A lysine sits in a loop of the target, with an aspartate beside it and an arginine just beyond. This charged loop and the neighbouring strands form the site on a DUF2188 domain-containing protein from Alphaproteobacteria, and the binder is an antibody Fv. All structures and outcomes here come from a structural model, so they are plausible predictions that no measurement has checked.

Target sequence: MASKGQHVIPSGGKWIVRRAGSLRASNTCNTYAEALSKATTIARNQGSGIFVHGKDGRIVRHIPVSKGGSKSK

Starting design: VH: EVQLQESGPSLVKPSQTLSLTCSVTGVSVTSKAWNWIRKFPGNKFEYMGYINEIEFVFYNPSLKSRISFTRDTSKNQFYLKLNSVTTEDTATYYCAIISEGIWGAGTTVTVSS VL: DVVMTQSPVSLPVSLGDQASISCRSSQSLDDEYGFYTLHWFLQKPGQSPKLLIYKVSNRASGVPDRFSGSGSGTDFTFKISRVEAEDLGVYFCFQTSHLPFTFGGGTKLEIK

This is the structural model for those sequences.
Amino acid sequence: MASKGQHVIPSGGKWIVRRAGSLRASNTCNTYAEALSKATTIARNQGSGIFVHGKDGRIVRHIPVSKGGSKSK
Amino acid sequence: EVQLQESGPSLVKPSQTLSLTCSVTGVSVTSKAWNWIRKFPGNKFEYMGYINEIEFVFYNPSLKSRISFTRDTSKNQFYLKLNSVTTEDTATYYCAIISEGIWGAGTTVTVSS
Amino acid sequence: DVVMTQSPVSLPVSLGDQASISCRSSQSLDDEYGFYTLHWFLQKPGQSPKLLIYKVSNRASGVPDRFSGSGSGTDFTFKISRVEAEDLGVYFCFQTSHLPFTFGGGTKLEIK
């Protein structure tokens, strides 16, 4: 699988949250903040990062996330 | 200076797989989001999708699961495969960096028996 | 998918005339952080597309100031203040606000 982690992708004023390798939209959020919160929860559980996409498909932000369970971010 | 050049077959038979290459000079294939776009007869463009600097892919749902993109860092190239082609896939295919307005010259592919 | 409707399909002009091309989208191209991702490009026969205007109103590098763009929401306009012979060809709008990106049907600028 290329590019592991959670992806936050803008589309039409909404935000898609998708795992790497998925071709189907799985979660659509109304705001960037909601999308980032959802992506953080999933990434923490998986010990993976978050990749924020720009409109042109480039990665504009990479947020490393510590593996979750009982501690910090 | 960044240049893009498409290459591949000009004629493909129905039901076969179309494979196209975009050769990149002037910048690393690992540094951009790379797009495929096609133009049908009659001035109709269709966005096909992208592969980006971390190999994340987006595919236009209109192409369903027929399409795939890959890249090769050592050759500084990225690729399009389109399975199970029909005459409706006859088009000029472009690779592009959309955000920079940089397009290849295009390659015309005819799907015909 | 967002449908982009471009008019007119053909625009005959005399050299030196003003030209105006309309592009309408089936959904707003506004987004919550204020970027309009509607662009205009020109394609001449046998040539690659040439970006002219990006993000509604910004001229691409090397594009003369006789080219301009405006609009918001669902209604966008491209203008050439004084048409020159090198301006002839087919003009397209396209949007990068909604995935998948979509294109207008083109407007052929030609001498009458």

Heavy-chain residues carry the prefix H:, light-chain residues carry L:, and target residues carry none. Numbering runs sequentially along each chain and follows no antibody scheme. At the start, the heavy chain meets Asp56, Gly57, Arg58 and the adjacent strands, while the light chain reaches Lys55, Trp15 and Gly12.

Trial 1 swaps L:phenylalanine 101 to leucine, and predicted binding is stronger. In CDR-L3, the phenylalanine only grazes Lys55, whereas leucine rests against it. The pose shifts, giving H:Asn35 a hydrogen bond to the Asp56 backbone, bringing H:Tyr50 against Asp56 and moving H:Lys32 away from the like-charged Arg58. Removing the bulky ring may let the loop settle better. This variant becomes the running best.

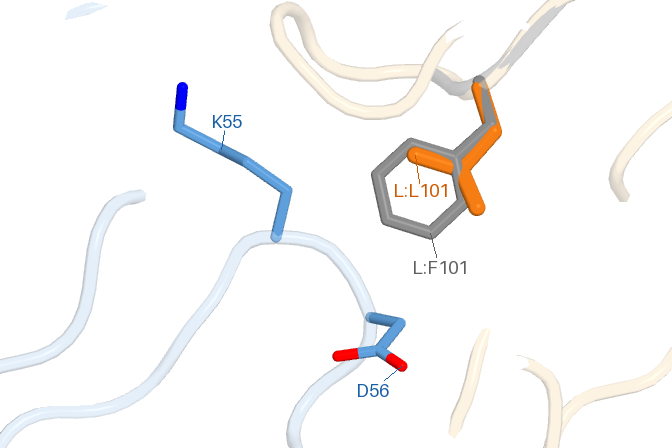
L:phenylalanine 101 to leucine beside Lys55 and Asp56, with the old binder laid onto the new pose, the old side chain gray, the new one orange and target residues blue. Throughout, dashed lines are the polar contacts of just the one model drawn; only those that persist from model to model count as bonds in the text.

Trial 2 changes L:threonine 37 to glutamate in CDR-L1. The variant is far less likely to bind, by the model, and has no reliable pose. The threonine has no consistent target contact in the running best, so lost contacts do not explain the result. The added charge may be poorly accommodated in this particular design.

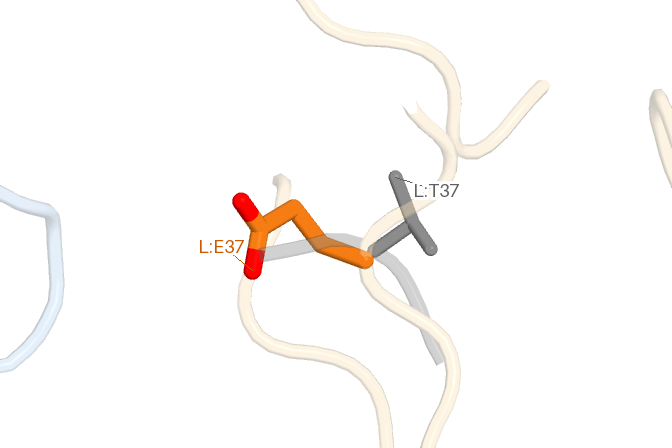
L:threonine 37 to glutamate, laid onto the earlier pose, with no target residue close enough to draw.

With L:tyrosine 33 to arginine in trial 3, predicted binding is much weaker. This CDR-L1 tyrosine lies against Trp15 and Tyr32, and with arginine the model cannot place the binder confidently. At this stage the design may depend on that aromatic contact, which a flexible, charged side chain reproduces poorly.

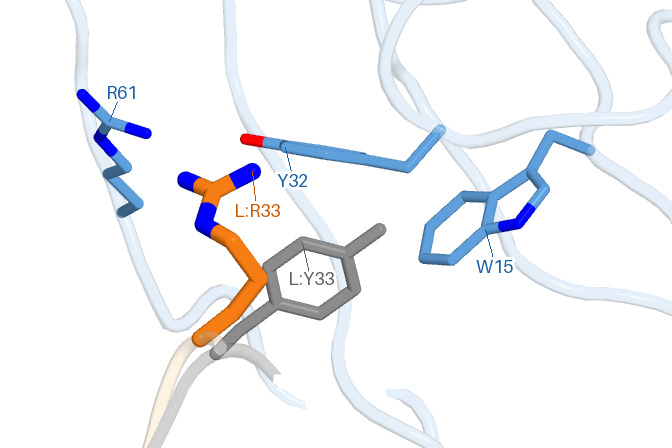
L:tyrosine 33 to arginine, laid onto the earlier pose, near Trp15, Tyr32 and Arg61.

Trial 4 takes L:histidine 98 to tryptophan and gives weaker predicted binding. The CDR-L3 histidine only brushes Lys55, and the variant has no dependable pose. So faint a contact explains little, though the larger ring may be hard to fit.

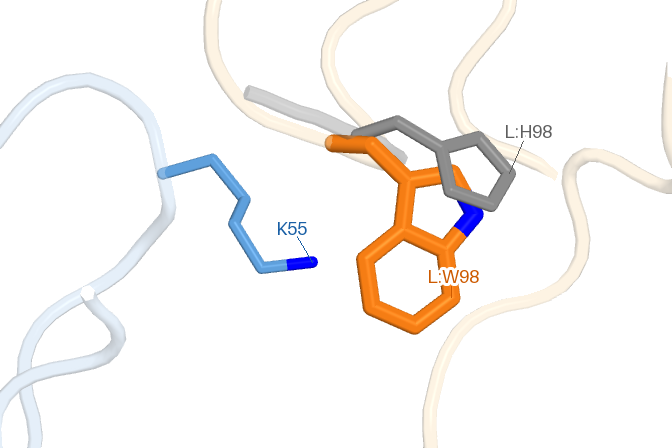
L:histidine 98 to tryptophan, laid onto the earlier pose, near Lys55.

In trial 5, H:tyrosine 50 to glutamine leaves the design far less likely to bind, by the model. The CDR-H2 tyrosine covers Asp56 and Gly57, and without it the pose becomes uncertain. Glycine leaves its backbone exposed, so a flat ring probably covers it in a way glutamine cannot.

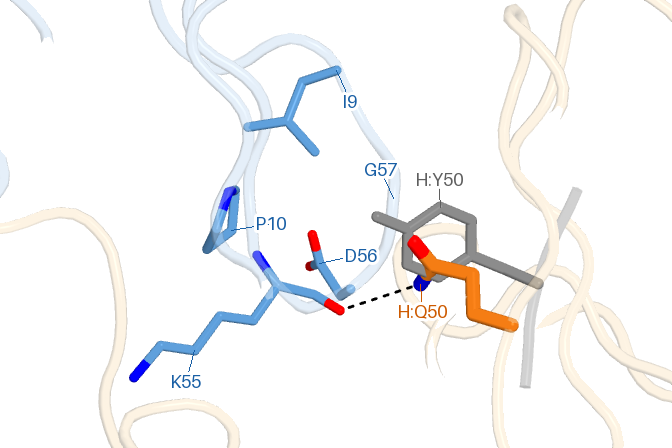
H:tyrosine 50 to glutamine, with Ile9, Pro10, Lys55, Asp56 and Gly57.

Trial 6 swaps H:alanine 33 to aspartate, and predicted binding is much weaker. The CDR-H1 alanine fits against Gly57 and Arg58, but no trustworthy pose emerges with aspartate. Although Arg58 might seem a good partner for an acid, the space is probably too tight, and Asp56 brings a like charge nearby.

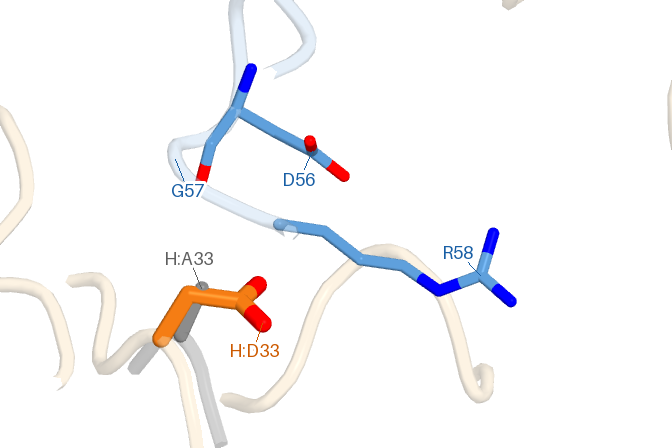
H:alanine 33 to aspartate, with Asp56, Gly57 and Arg58.

Trial 7 changes H:asparagine 52 to histidine. By the model, binding is far less likely. The CDR-H2 asparagine sits against Gly57 and hydrogen-bonds to its backbone and to His53, while the histidine variant finds no settled pose. A bigger, rigid ring probably cannot reproduce the geometry of the small amide.

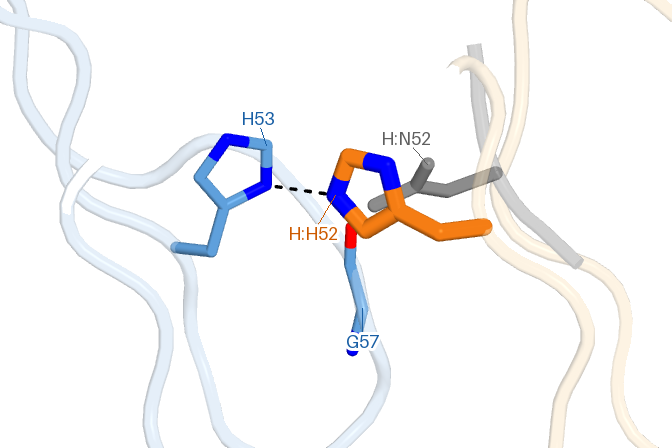
H:asparagine 52 to histidine, with His53 and Gly57.

For H:alanine 33 to glutamine, in trial 8, predicted binding is much weaker. The snug contact with Gly57 and Arg58 again gives way to an uncertain pose. Since a neutral side chain fares as badly as aspartate, size or polarity is a likelier cause than charge alone.

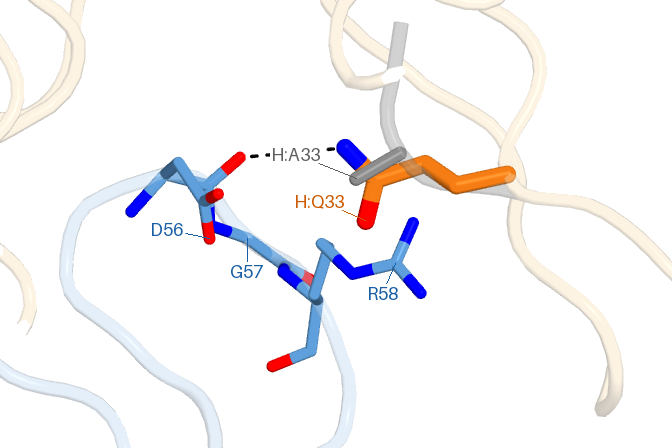
H:alanine 33 to glutamine, with Asp56, Gly57 and Arg58.

Trial 9 swaps L:leucine 101 to glutamine, and predicted binding is about the same. Glutamine only skims Lys55, and the pose shifts. H:Glu53 gains a salt bridge to Arg58, while the H:Asn35 bond and the H:Tyr50 contact with Asp56 disappear. These changes may offset each other, and they suggest that shedding the ring matters more in trial 1 than touching Lys55. Leucine stays.

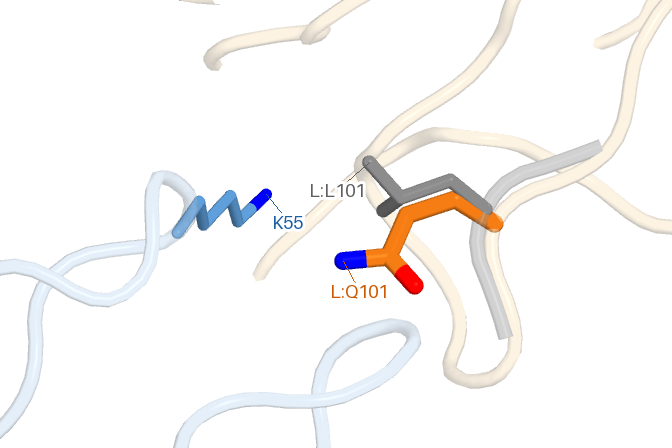
L:leucine 101 to glutamine beside Lys55, with the old binder laid onto the new pose.

Trial 10, H:isoleucine 54 to asparagine, makes the design less likely to bind, by the model. This CDR-H2 isoleucine leans on His7 and His53, and the variant cannot be placed reliably. The faces of those rings probably suit a nonpolar side chain better than an amide.

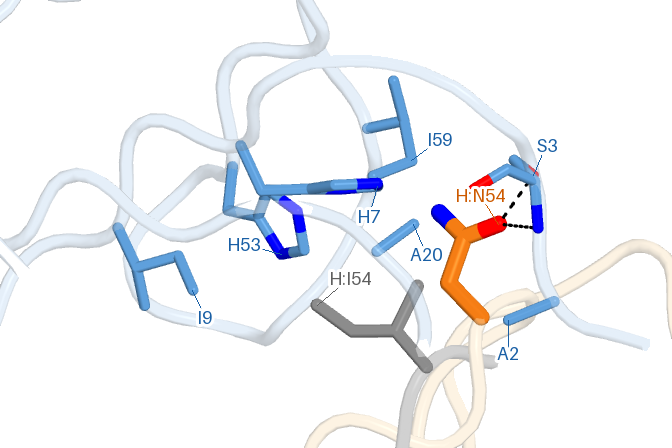
H:isoleucine 54 to asparagine, among target residues including His7, Ile9, His53 and Ile59.

In trial 11 the swap is L:leucine 99 to glutamate, and predicted binding is much stronger. The CDR-L3 leucine touches only Lys55. Glutamate keeps that contact, adds Ser11 and hydrogen-bonds to the Gly12 backbone. Elsewhere, L:Tyr36 reaches Val60 and H:Ser99 loses a bond to Asp56. No salt bridge from the glutamate to Lys55 appears, so the gain may come from putting a polar group in place of a greasy one beside exposed backbone. This is the new running best.

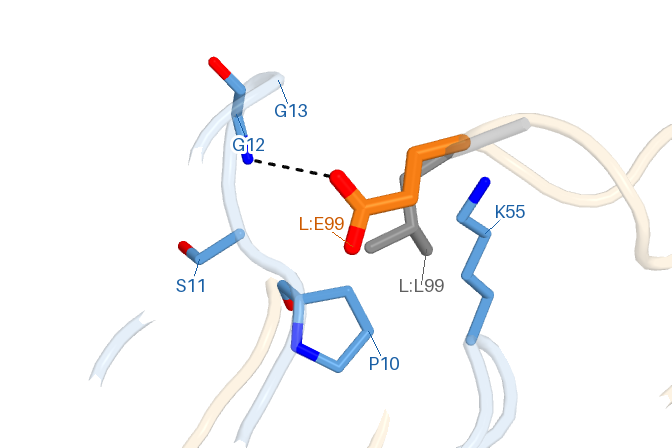
L:leucine 99 to glutamate, with Pro10, Ser11, Gly12, Gly13 and Lys55.

Trial 12 combines H:phenylalanine 56 to methionine with L:leucine 101 to isoleucine. Predicted binding is weaker. In CDR-H2, methionine meets the same Ile9, Ile16 and Arg18 as phenylalanine, while isoleucine keeps Asp56 but loses Lys55. Either the missing ring or the differently branched side chain could be responsible, and the trial cannot separate them.

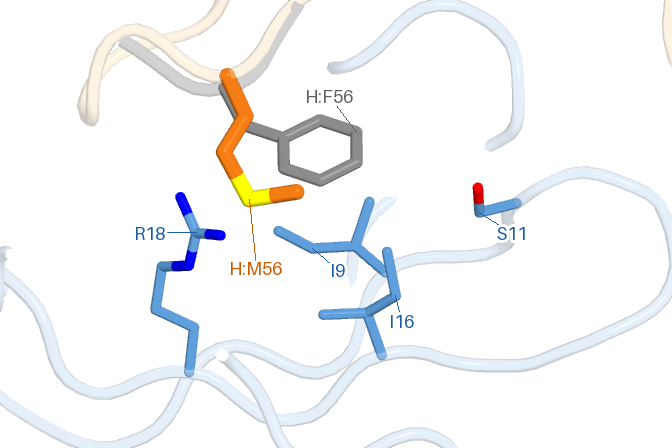
H:phenylalanine 56 to methionine, with Ile9, Ser11, Ile16 and Arg18.

Trial 13 applies L:tyrosine 33 to arginine to the present running best, and the design is about as likely to bind, by the model. Here the tyrosine touches only Tyr32, and arginine makes no lasting contact. Neighbours rearrange, with L:Tyr36 leaving Arg58 to bond to the His53 backbone. The contrast with trial 3 suggests that the design with L:Glu99 relies less on this ring. The swap is not kept.

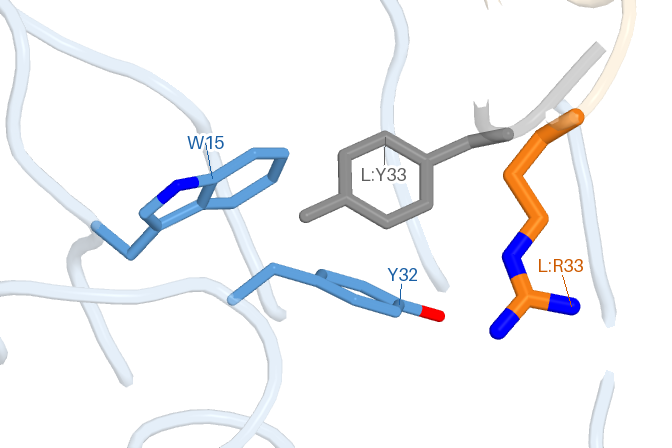
L:tyrosine 33 to arginine, with Trp15 and Tyr32.

With L:glutamate 99 to threonine in trial 14, predicted binding is essentially unchanged. Threonine retains Lys55 but gives up Ser11 and the Gly12 bond, while L:Tyr33 gains contacts with Val52 and His53. Neither the negative charge nor that bond seems essential, which fits a general preference for polarity over leucine. Glutamate remains.

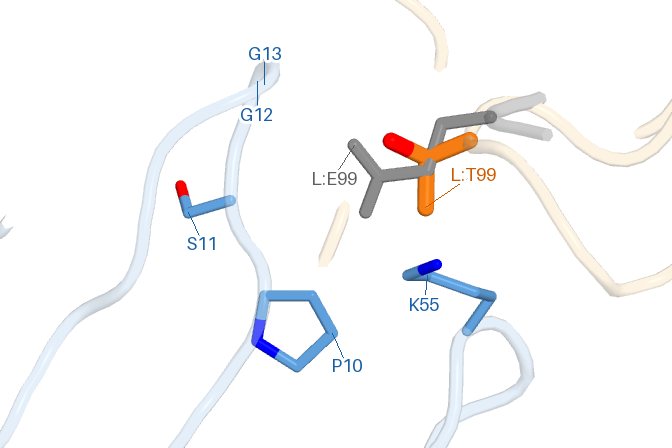
L:glutamate 99 to threonine, with Pro10, Ser11, Gly12, Gly13 and Lys55.

Trial 15 takes H:phenylalanine 56 to tryptophan, with no real change in predicted binding. Both rings lie across Ile9, Ile16 and the long side chain of Arg18. The patch appears to have room for a larger aromatic but nothing more to offer it, and phenylalanine is retained.

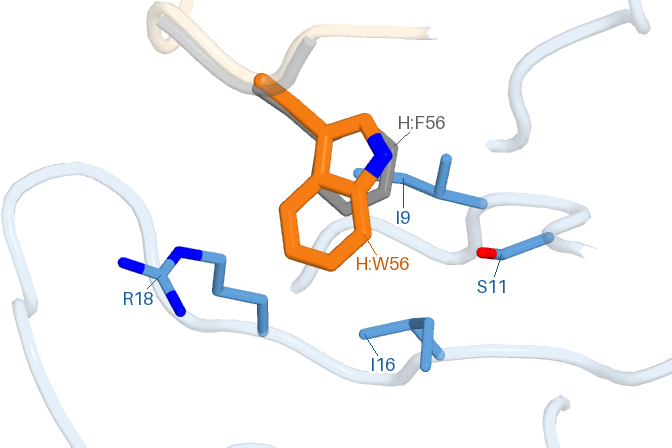
H:phenylalanine 56 to tryptophan, with Ile9, Ser11, Ile16 and Arg18.

Trial 16 pairs L:aspartate 30 to leucine with L:threonine 37 to glutamate, and the design is more likely to bind, by the model. Neither original CDR-L1 residue holds a steady target contact, nor does the leucine, but the glutamate forms a salt bridge with Arg58. L:Glu32 also gains a salt bridge with Lys55 and joins L:Tyr33 against Trp15, while L:Phe35 leaves Val52 and Val60.

Unlike the lone glutamate swap in trial 2, this pair leaves the loop's net charge unchanged, and it comes with L:Glu99 in place. Either difference could matter, so neither swap can take the credit alone. Both enter the running best.

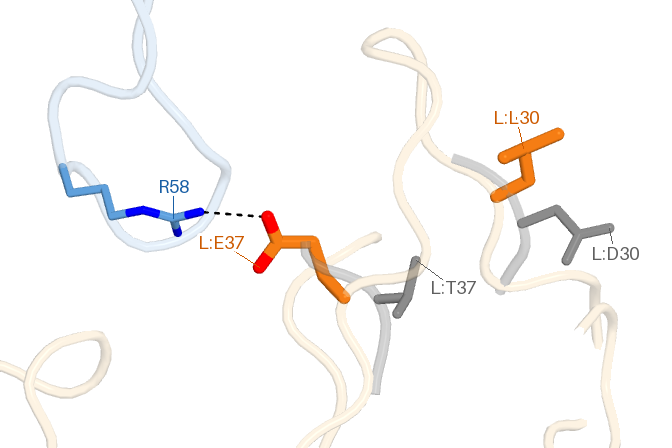
L:threonine 37 to glutamate and L:aspartate 30 to leucine, with Arg58.

Trial 17 changes L:tyrosine 33 to phenylalanine, and predicted binding stays about level. Phenylalanine preserves the contacts with Trp15, Tyr32, Val52 and Val60 but loses His53, including a hydrogen bond to its backbone. The hydroxyl therefore seems dispensable. Tyrosine stays.

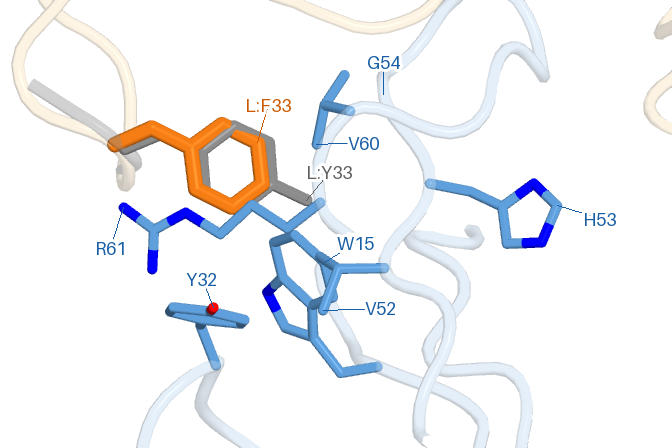
L:tyrosine 33 to phenylalanine, among target residues including Trp15, Tyr32, Val52, His53 and Val60.

The best design overall comes from trial 16 and carries L:Leu30, L:Glu37, L:Glu99 and L:Leu101, with the heavy chain unchanged. Its modelled interface is confident, and its predicted binding is much stronger than that of the starting design.

Final design: VH: EVQLQESGPSLVKPSQTLSLTCSVTGVSVTSKAWNWIRKFPGNKFEYMGYINEIEFVFYNPSLKSRISFTRDTSKNQFYLKLNSVTTEDTATYYCAIISEGIWGAGTTVTVSS VL: DVVMTQSPVSLPVSLGDQASISCRSSQSLLDEYGFYELHWFLQKPGQSPKLLIYKVSNRASGVPDRFSGSGSGTDFTFKISRVEAEDLGVYFCFQTSHEPLTFGGGTKLEIK

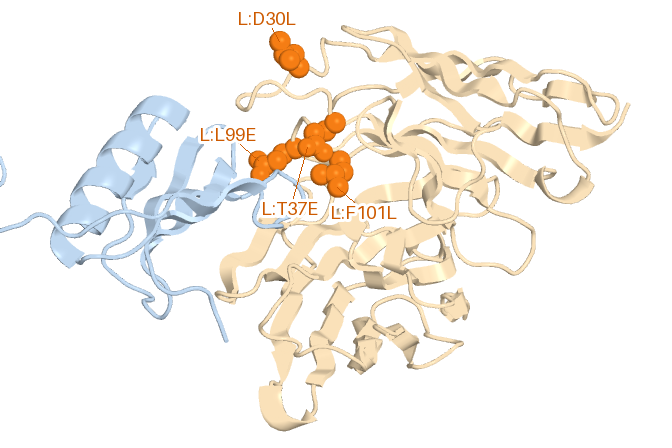
The whole final complex, with the target pale blue, the binder pale orange and the side chains that differ from the start as orange spheres.

The predictions favor a close fit around the target loop from Lys55 to Arg58. Near Gly57, that means a tiny side chain at H:33, an aromatic ring at H:50 and a small amide at H:52, although H:Asn52 has no direct contact in the final pose. Beside Lys55 and Asp56, leucine or glutamine at L:101 is preferred to phenylalanine. Next to Ser11 and Gly12, L:99 does best with a polar side chain, charged or not.

On the strands, the model favors a nonpolar residue at H:54 near His7, and either phenylalanine or tryptophan at H:56 over Ile9, Ile16 and Arg18. An aromatic at L:33 suits the patch around Trp15 and Tyr32, though its importance varies with the rest of the design. Acids at L:32 and L:37 pair with Lys55 and Arg58, but L:Glu37 is supported only alongside L:Leu30 and L:Glu99.

The predictions argue against larger polar residues at H:33, glutamine at H:50, histidine at H:52, asparagine at H:54 and tryptophan at L:98. They also argue against adding an acid merely because a basic target residue is near, since room and surrounding sequence appear to matter as much as charge.